Scientist: What is the target, and which part of it does the binder face?

Colleague: It is a DUF2007 domain-containing protein from Bacillota, perhaps one domain of a longer chain. The structures and rankings discussed here are all computed; no assay stands behind them. The modelled site combines helical residues, including E68, F72, Y87, Y90 and W95, with strand residues T5 and D6 and a loop running from T74 to S81. It offers aromatic surface, with acidic residues at D76, E78, D79 and D98.

Scientist: These are the starting sequences, numbered straight along each chain.
Target: MQYKTDMETYLRLKQCLSELYPEVEVALLQSDPVLKQLGFVENVPCIIELNITEEQRNVIRDKVIQFEIDAFNTIDGEDPSENSEDYKNYCRYGWLFDFL
Starting nanobody: EVQLVESGGGLVQAGGSLRLSCVASGIGANLRNAAWYRQPPGNERDWVATIGITMINYADSVKGRFTVSRDNAKNTLYLQMNSLEPEDTATYYCWDDFNEIWGQGTLVTVSS

Folding the sequences together gives this model.
């Protein structure tokens, strides 16, 4: 399945998948070569291809929910960001839940 | 390129209600790691609430009075504030931890 996005999101997705579930690969199909040559990497529009099954998507989503559980399991009334390591894991991967 | 814009602030009497909105826009906008903070006049920024995918944590001072929600179709985060008190007077900011950006804030003034 193909998605329109930008190079920053593509690179972040590629890194997150390699860490969580490397059997799922993302391919860069198209980017704006003029902006890329000028060094505008993060904001350059691109088209990506992501071949993911429903089962693989569910595995990643379950991992992300577990990161949420770990991060939000704080003393009631306290900022989850004070669980620094667990909250950082949630922030790093949480966006995948809806992106995939 | 991601931007956050808060709105809905204003002057309200104690005991009243307001609903704040935070609209996220731009490629890569994602409110999965979103939070509300507030900065009372002359004070440091205080955490109000954080919303995840399925869980929400609130500061003790607002629990039971404030409710956070998100409309993914509109990329909008809401803060429903009920039973407002003068101590709730502050500039309210939304925070997107994924993109590490703040909104510009919206002022809430609660008069007695």

Scientist: The first variant carries four mutations: R to Y at position 32 in CDR1, then T to V at position 50, G to Y at position 52 and I to T at position 53, all in CDR2. What do the old residues do?

Colleague: R32 forms a salt bridge with the target's D98 and lies against G94 and W95, while its backbone hydrogen-bonds to Y90. T50 rests on F72 and P80, and G52 only grazes the surface. I53 sits among I65, Y90 and F97, with backbone hydrogen bonds to E68 and Y90. The variant is far inferior by the score, so the parent stays. The prediction settles on no reliable arrangement, leaving no new contacts to read, and four simultaneous mutations hide which one matters.

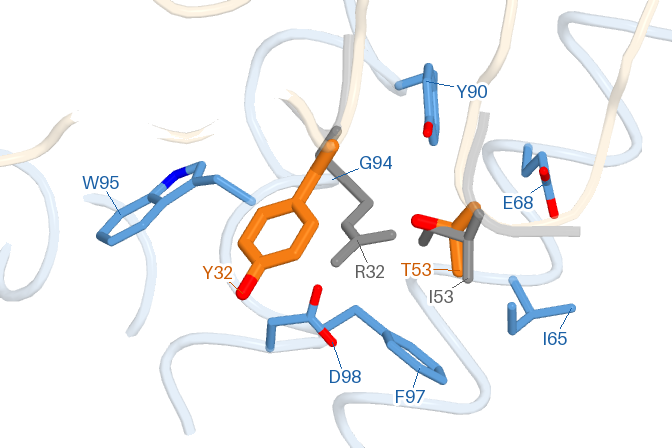
Mutations I to T at position 53 and R to Y at position 32, laid onto the earlier design's pose, with old side chains gray, new ones orange and target residues including I65, Y90, F97 and D98 blue. Throughout, dashed lines are the polar contacts of just the one model drawn; only those that persist from model to model count as bonds in the text.

Scientist: Next, G to H at position 52 alone. What does the glycine contribute?

Colleague: Very little directly: it skims the target's E68, F72 and Y90. Even so, this variant greatly underperforms the parent in silico, and the parent is kept. Again no trustworthy pose emerges. Histidine is much larger than glycine, so a likely reason is that this close-fitting spot lacks room for it.

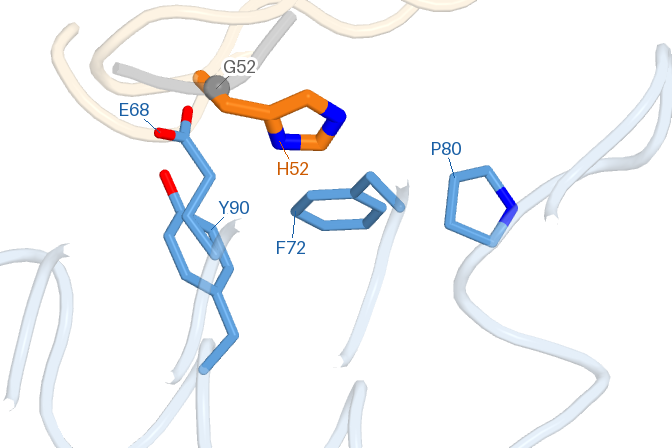
Mutation G to H at position 52, with the target's E68, F72, P80 and Y90.

Scientist: Now CDR3, with F to N at position 98. What would be given up?

Colleague: F98 lies against the target's R12 and W95, and its backbone hydrogen-bonds to R12. By the score, the variant is level with the parent, which remains in place. N98 makes a hydrogen bond to R12 instead. Perhaps that polar link offsets the lost aromatic contact.

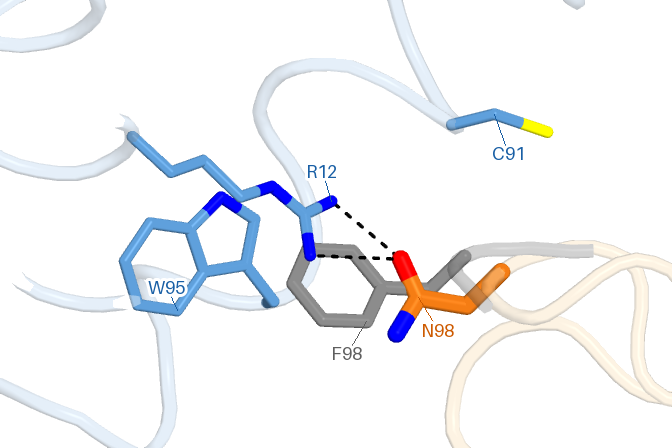
Mutation F to N at position 98, with the target's R12, C91 and W95.

Scientist: And N to D at position 30, in CDR1?

Colleague: N30 leans on the target's W95. With the mutation, the ranking hardly moves, so the parent is unchanged. D30 only brushes W95. The likely reading is that this contact carries little weight in the prediction.

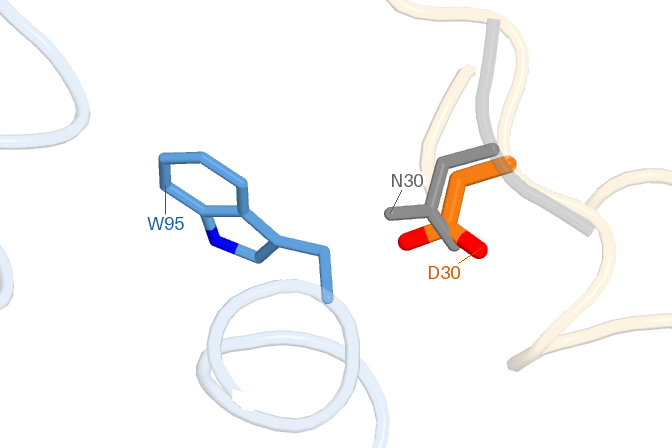
Mutation N to D at position 30, beside the target's W95.

Scientist: Another set of four: R to Q at position 32, I to P at position 53, T to I at position 54 and F to L at position 98. What is at stake?

Colleague: R32, I53 and F98 have the roles already described. T54, in CDR2, hydrogen-bonds to the target's E68 through both side chain and backbone. This variant is inferior by the score, and the parent holds. Q32 still touches D98 but has no charge to pair with it. P53 keeps only F97, losing its backbone bonds. I54 reaches I65, E68 and F97, and L98 preserves F98's contacts. The reduced contact at position 53 may contribute, but the mutations can't be separated.

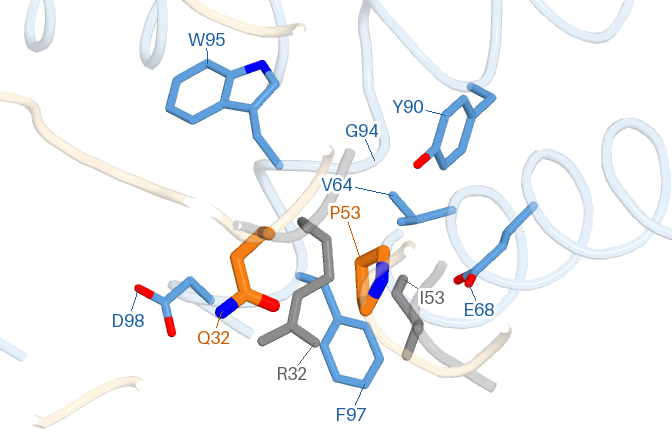
Mutations I to P at position 53 and R to Q at position 32, with target residues including E68, Y90, W95, F97 and D98.

Scientist: What about N to K at position 57, at the end of CDR2?

Colleague: N57 touches the target's F72 and P80, and its side chain hydrogen-bonds to T74 and to the backbone of F72. The variant outperforms the parent in silico and becomes the new parent. K57 still lies on F72 and P80, bonds to the backbones of F72 and T74, and adds a salt bridge with D76. The binder's K63 gives up its own salt bridge with D76 in exchange. The probable benefit is a positive charge set beside an acidic loop.

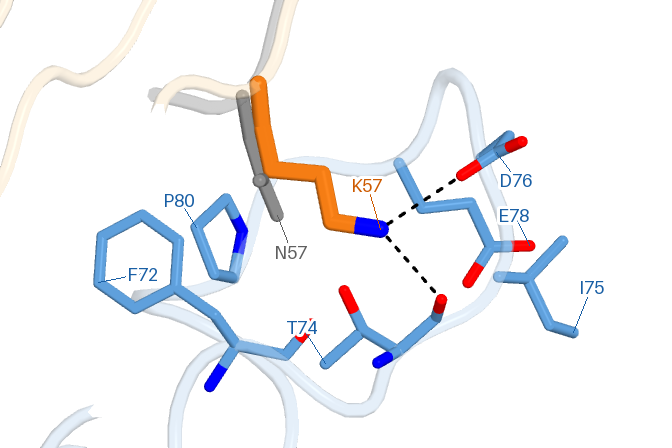
Mutation N to K at position 57, with the target's F72, T74, I75, D76, E78 and P80.

Scientist: On that new parent, take position 52 again, this time G to S.

Colleague: The glycine still only grazes E68, F72 and Y90. The serine variant ranks about even with the parent, so it isn't carried forward. S52 hydrogen-bonds to the target's E68 and sits against F72 and Y90, but R32 and I53 both lose backbone bonds to Y90. Those changes may cancel out.

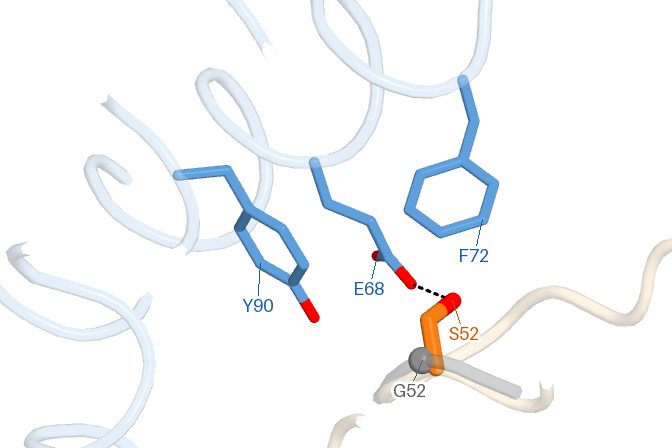
Mutation G to S at position 52, with the target's E68, F72 and Y90.

Scientist: Then R to D at position 32, which reverses the charge?

Colleague: In this parent R32 pairs with the target's D98, touches F97 and hydrogen-bonds to Y90 through its backbone. The aspartate variant is superior by the score and becomes the parent. D32 keeps the backbone bond but now places a negative charge near D98, normally an unfavorable pairing. The contacts don't explain the gain.

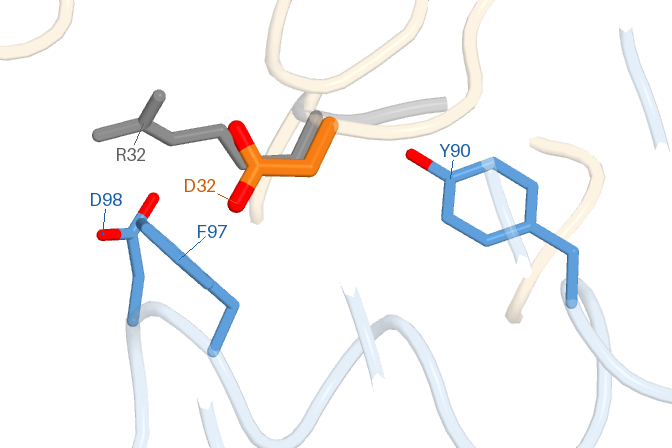
Mutation R to D at position 32, with the target's Y90, F97 and D98.

Scientist: Does G to N at position 28, in CDR1, change anything?

Colleague: G28 has no lasting contact with the target. The variant performs on a par with the parent, which stays. N28 does hydrogen-bond to T5 and T9 and lie against F99. Why these additions bring no gain isn't clear from the contacts.

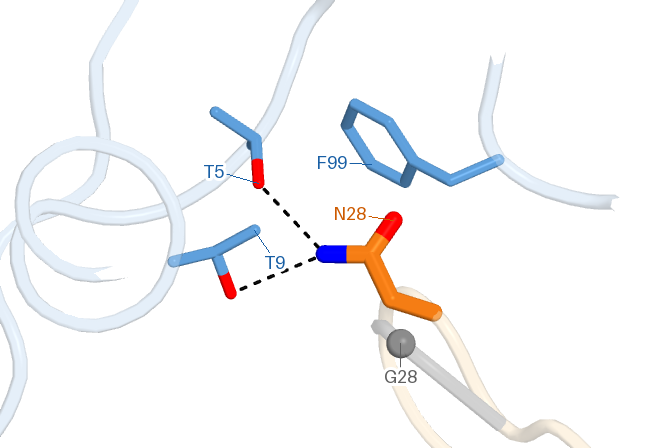
Mutation G to N at position 28, with the target's T5, T9 and F99.

Scientist: Four together again: N to Q at position 30, N to S at position 33, T to S at position 50 and A to L at position 59.

Colleague: N30 brushes W95, and A59 skims G77. N33 hydrogen-bonds to Y87 and rests on Y90, while T50 lies on F72 and P80. The combination makes no real difference by the score, and the parent remains. Q30 and L59 still only graze the target. S33 switches its hydrogen bond to Y90, and S50 keeps T50's contacts. D32 and I53 lose some contact with Y90. The broad similarity of the contacts probably accounts for the level ranking.

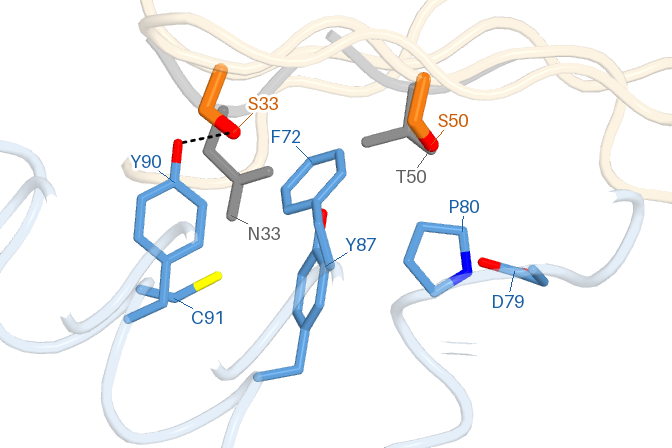
Mutations T to S at position 50 and N to S at position 33, with target residues including F72, P80, Y87 and Y90.

Scientist: The next variant has N to S at position 30, T to V at position 54, M to L at position 55 and D to T at position 97.

Colleague: N30 is marginal, and T54 holds E68 as before. M55, in CDR2, touches E68, I69 and F72 and has a backbone bond to E68. D97, in CDR3, hydrogen-bonds to Y87 and lies against Y87 and C91. This variant underperforms in silico, so the parent stays. L55 and T97 reproduce the old contacts, and S30 barely reaches D98. V54 keeps only the backbone bond to E68, since valine's side chain can't hydrogen-bond. That loss is a candidate reason, not an isolated one.

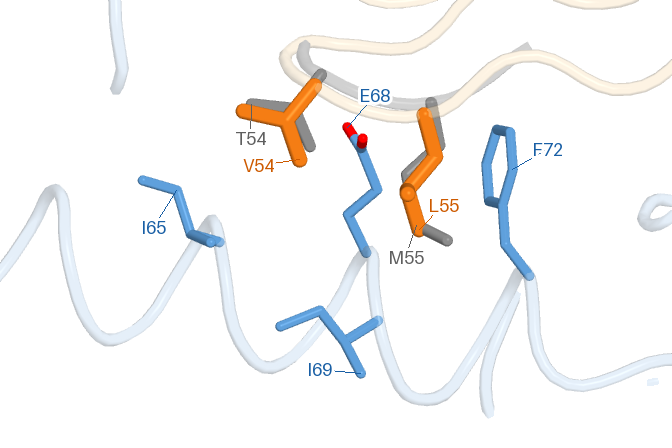
Mutations M to L at position 55 and T to V at position 54, with the target's I65, E68, I69 and F72.

Scientist: And M to I at position 55 by itself?

Colleague: M55 still covers E68, I69 and F72. The two designs are practically tied by the score, and the parent is retained. I55 repeats every one of M55's contacts, including the backbone bond to E68. One oily side chain seems to substitute for the other.

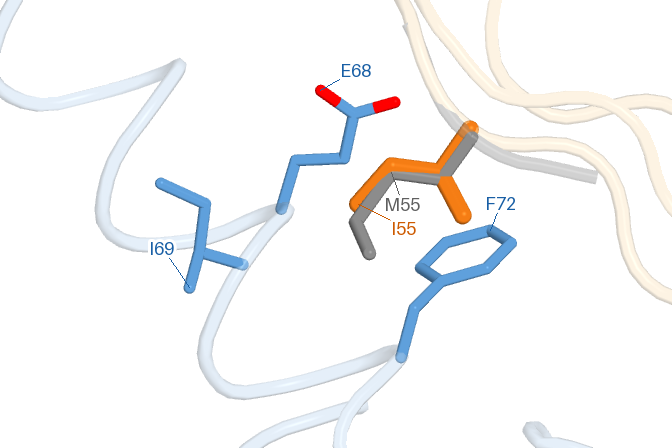
Mutation M to I at position 55, with the target's E68, I69 and F72.

Scientist: What of A to S at position 59?

Colleague: A59 sits at the edge, just reaching the target's G77. The ranking is essentially unchanged, and so is the parent. S59 reaches G77 just as lightly, which suggests that the position has little influence.

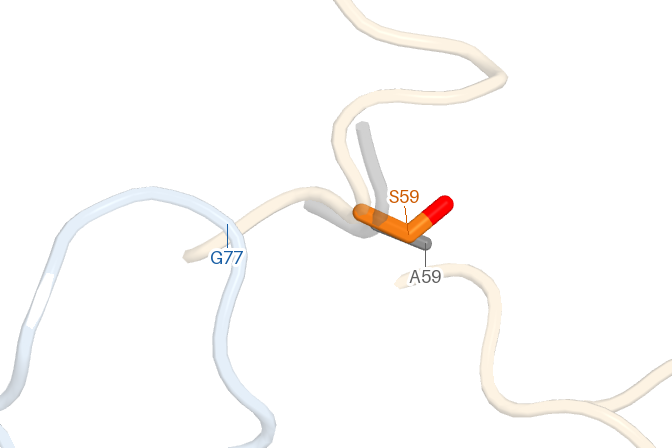
Mutation A to S at position 59, beside the target's G77.

Scientist: Now G to N at position 28, A to S at position 29, G to S at position 52 and M to I at position 55, all at once.

Colleague: G28 and A29 have no steady contact with the target, G52 skims it, and M55 covers E68, I69 and F72. Together, the four mutations give a variant superior by the score, and it becomes the parent. N28 now lies on W95, and S29 remains without contact. S52 hydrogen-bonds to E68 and sits against F72 and Y90, while I55 keeps E68 and F72. Three of these mutations were level when tried alone, so the gain may be cumulative, but no single one can claim it.

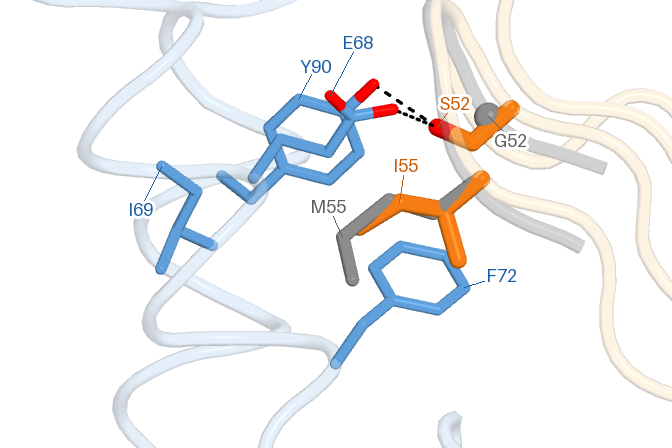
Mutations M to I at position 55 and G to S at position 52, with the target's E68, I69, F72 and Y90.

Scientist: Position 52 is now serine. What happens with S to N there?

Colleague: S52 has the hydrogen bond to E68 and the contacts with F72 and Y90. The asparagine variant falls far below the parent by the score, and the parent holds. No dependable pose results. Asparagine is polar like serine but larger, so size is again the likelier problem.

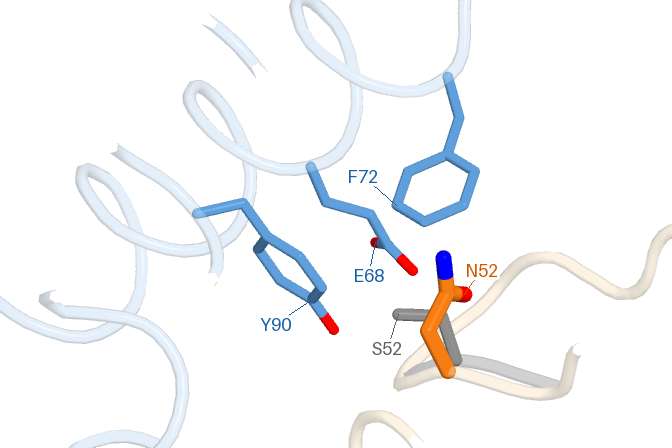
Mutation S to N at position 52, with the target's E68, F72 and Y90.

Scientist: How about I to E at position 53?

Colleague: I53 lies among I65, Y90 and F97, and its backbone bonds to E68. The variant is strongly inferior by the score, leaving the parent in place. The prediction finds no pose worth trusting. A likely reason is that a charged side chain suits this oily, aromatic patch poorly.

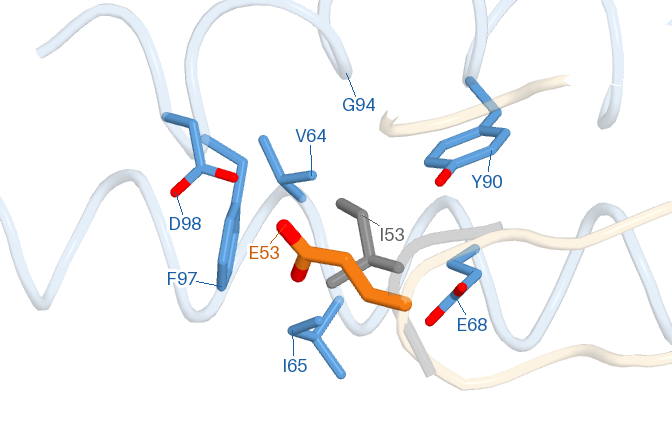
Mutation I to E at position 53, laid onto the earlier design's pose, with target residues including I65, E68, Y90, F97 and D98.

Scientist: One more set: D to R at position 32, N to T at position 33, S to G at position 52 and T to I at position 54.

Colleague: D32 sits near D98 with like charge, and N33 bonds to Y87 and touches Y90. S52 and T54 both hydrogen-bond to E68 through their side chains. The variant underperforms the parent by a wide margin in silico and is not adopted. R32 regains the salt bridge with D98, and T33 bonds to Y90. G52 merely skims the surface, and I54 touches I65 but keeps only its backbone bond to E68. Losing both side-chain bonds to E68 may hurt, though the mutations remain entangled.

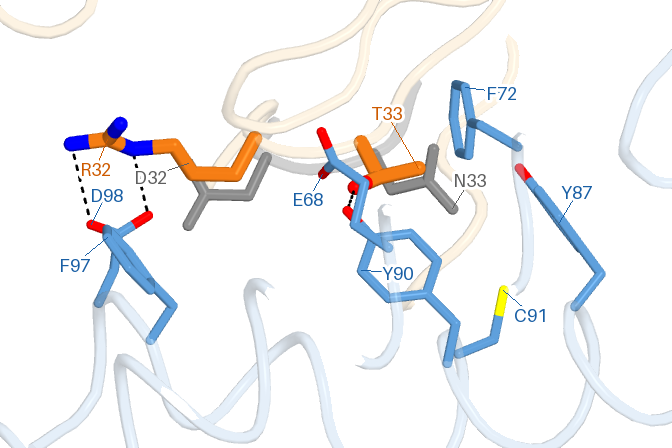
Mutations N to T at position 33 and D to R at position 32, with target residues including E68, Y87, Y90, F97 and D98.

Scientist: Which design finishes best?

Colleague: The parent from the G28N, A29S, G52S and M55I set, which also carries N57K and R32D. It is far superior to the starting design by the score, and its modelled interface is confident.
Final nanobody: EVQLVESGGGLVQAGGSLRLSCVASGINSNLDNAAWYRQPPGNERDWVATISITIIKYADSVKGRFTVSRDNAKNTLYLQMNSLEPEDTATYYCWDDFNEIWGQGTLVTVSS

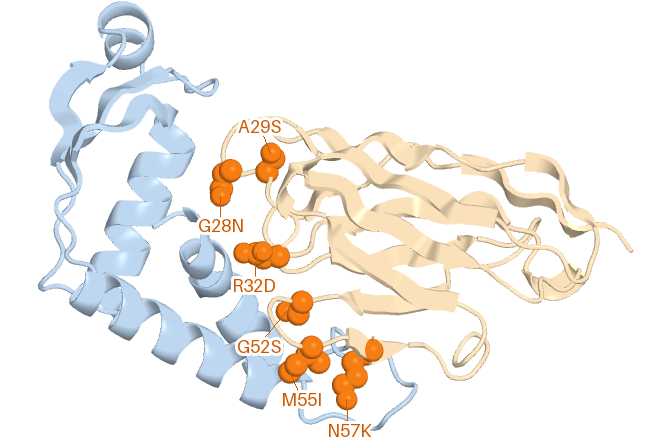
The whole final complex, with the target pale blue, the binder pale orange and the side chains that differ from the start shown as orange spheres.

Scientist: So what does this target want from a binder?

Colleague: The predictions favor a CDR2-centered interface. Position 52 wants a small residue: glycine and serine are tolerated, while histidine and asparagine each fail alone. Position 53 favors isoleucine against I65, Y90 and F97; glutamate fails alone, and threonine and proline appear only in losing sets. Position 55 accepts methionine or isoleucine over E68 and F72. At position 57, lysine suits the acidic loop near D76.

Scientist: And the less certain positions?

Colleague: Threonine at position 54 looks worth keeping for its bonds to E68, but its replacements were only tested in groups. Aspartate at position 32 is favored over arginine in the one direct comparison, despite D98 nearby, so matching charges by eye can mislead here. In CDR3, F98 touches Y90 and W95 in the final model, yet asparagine there ranked level in the starting design. Positions 30 and 59 seem permissive. The main things to avoid are bulk at position 52 and charge at position 53.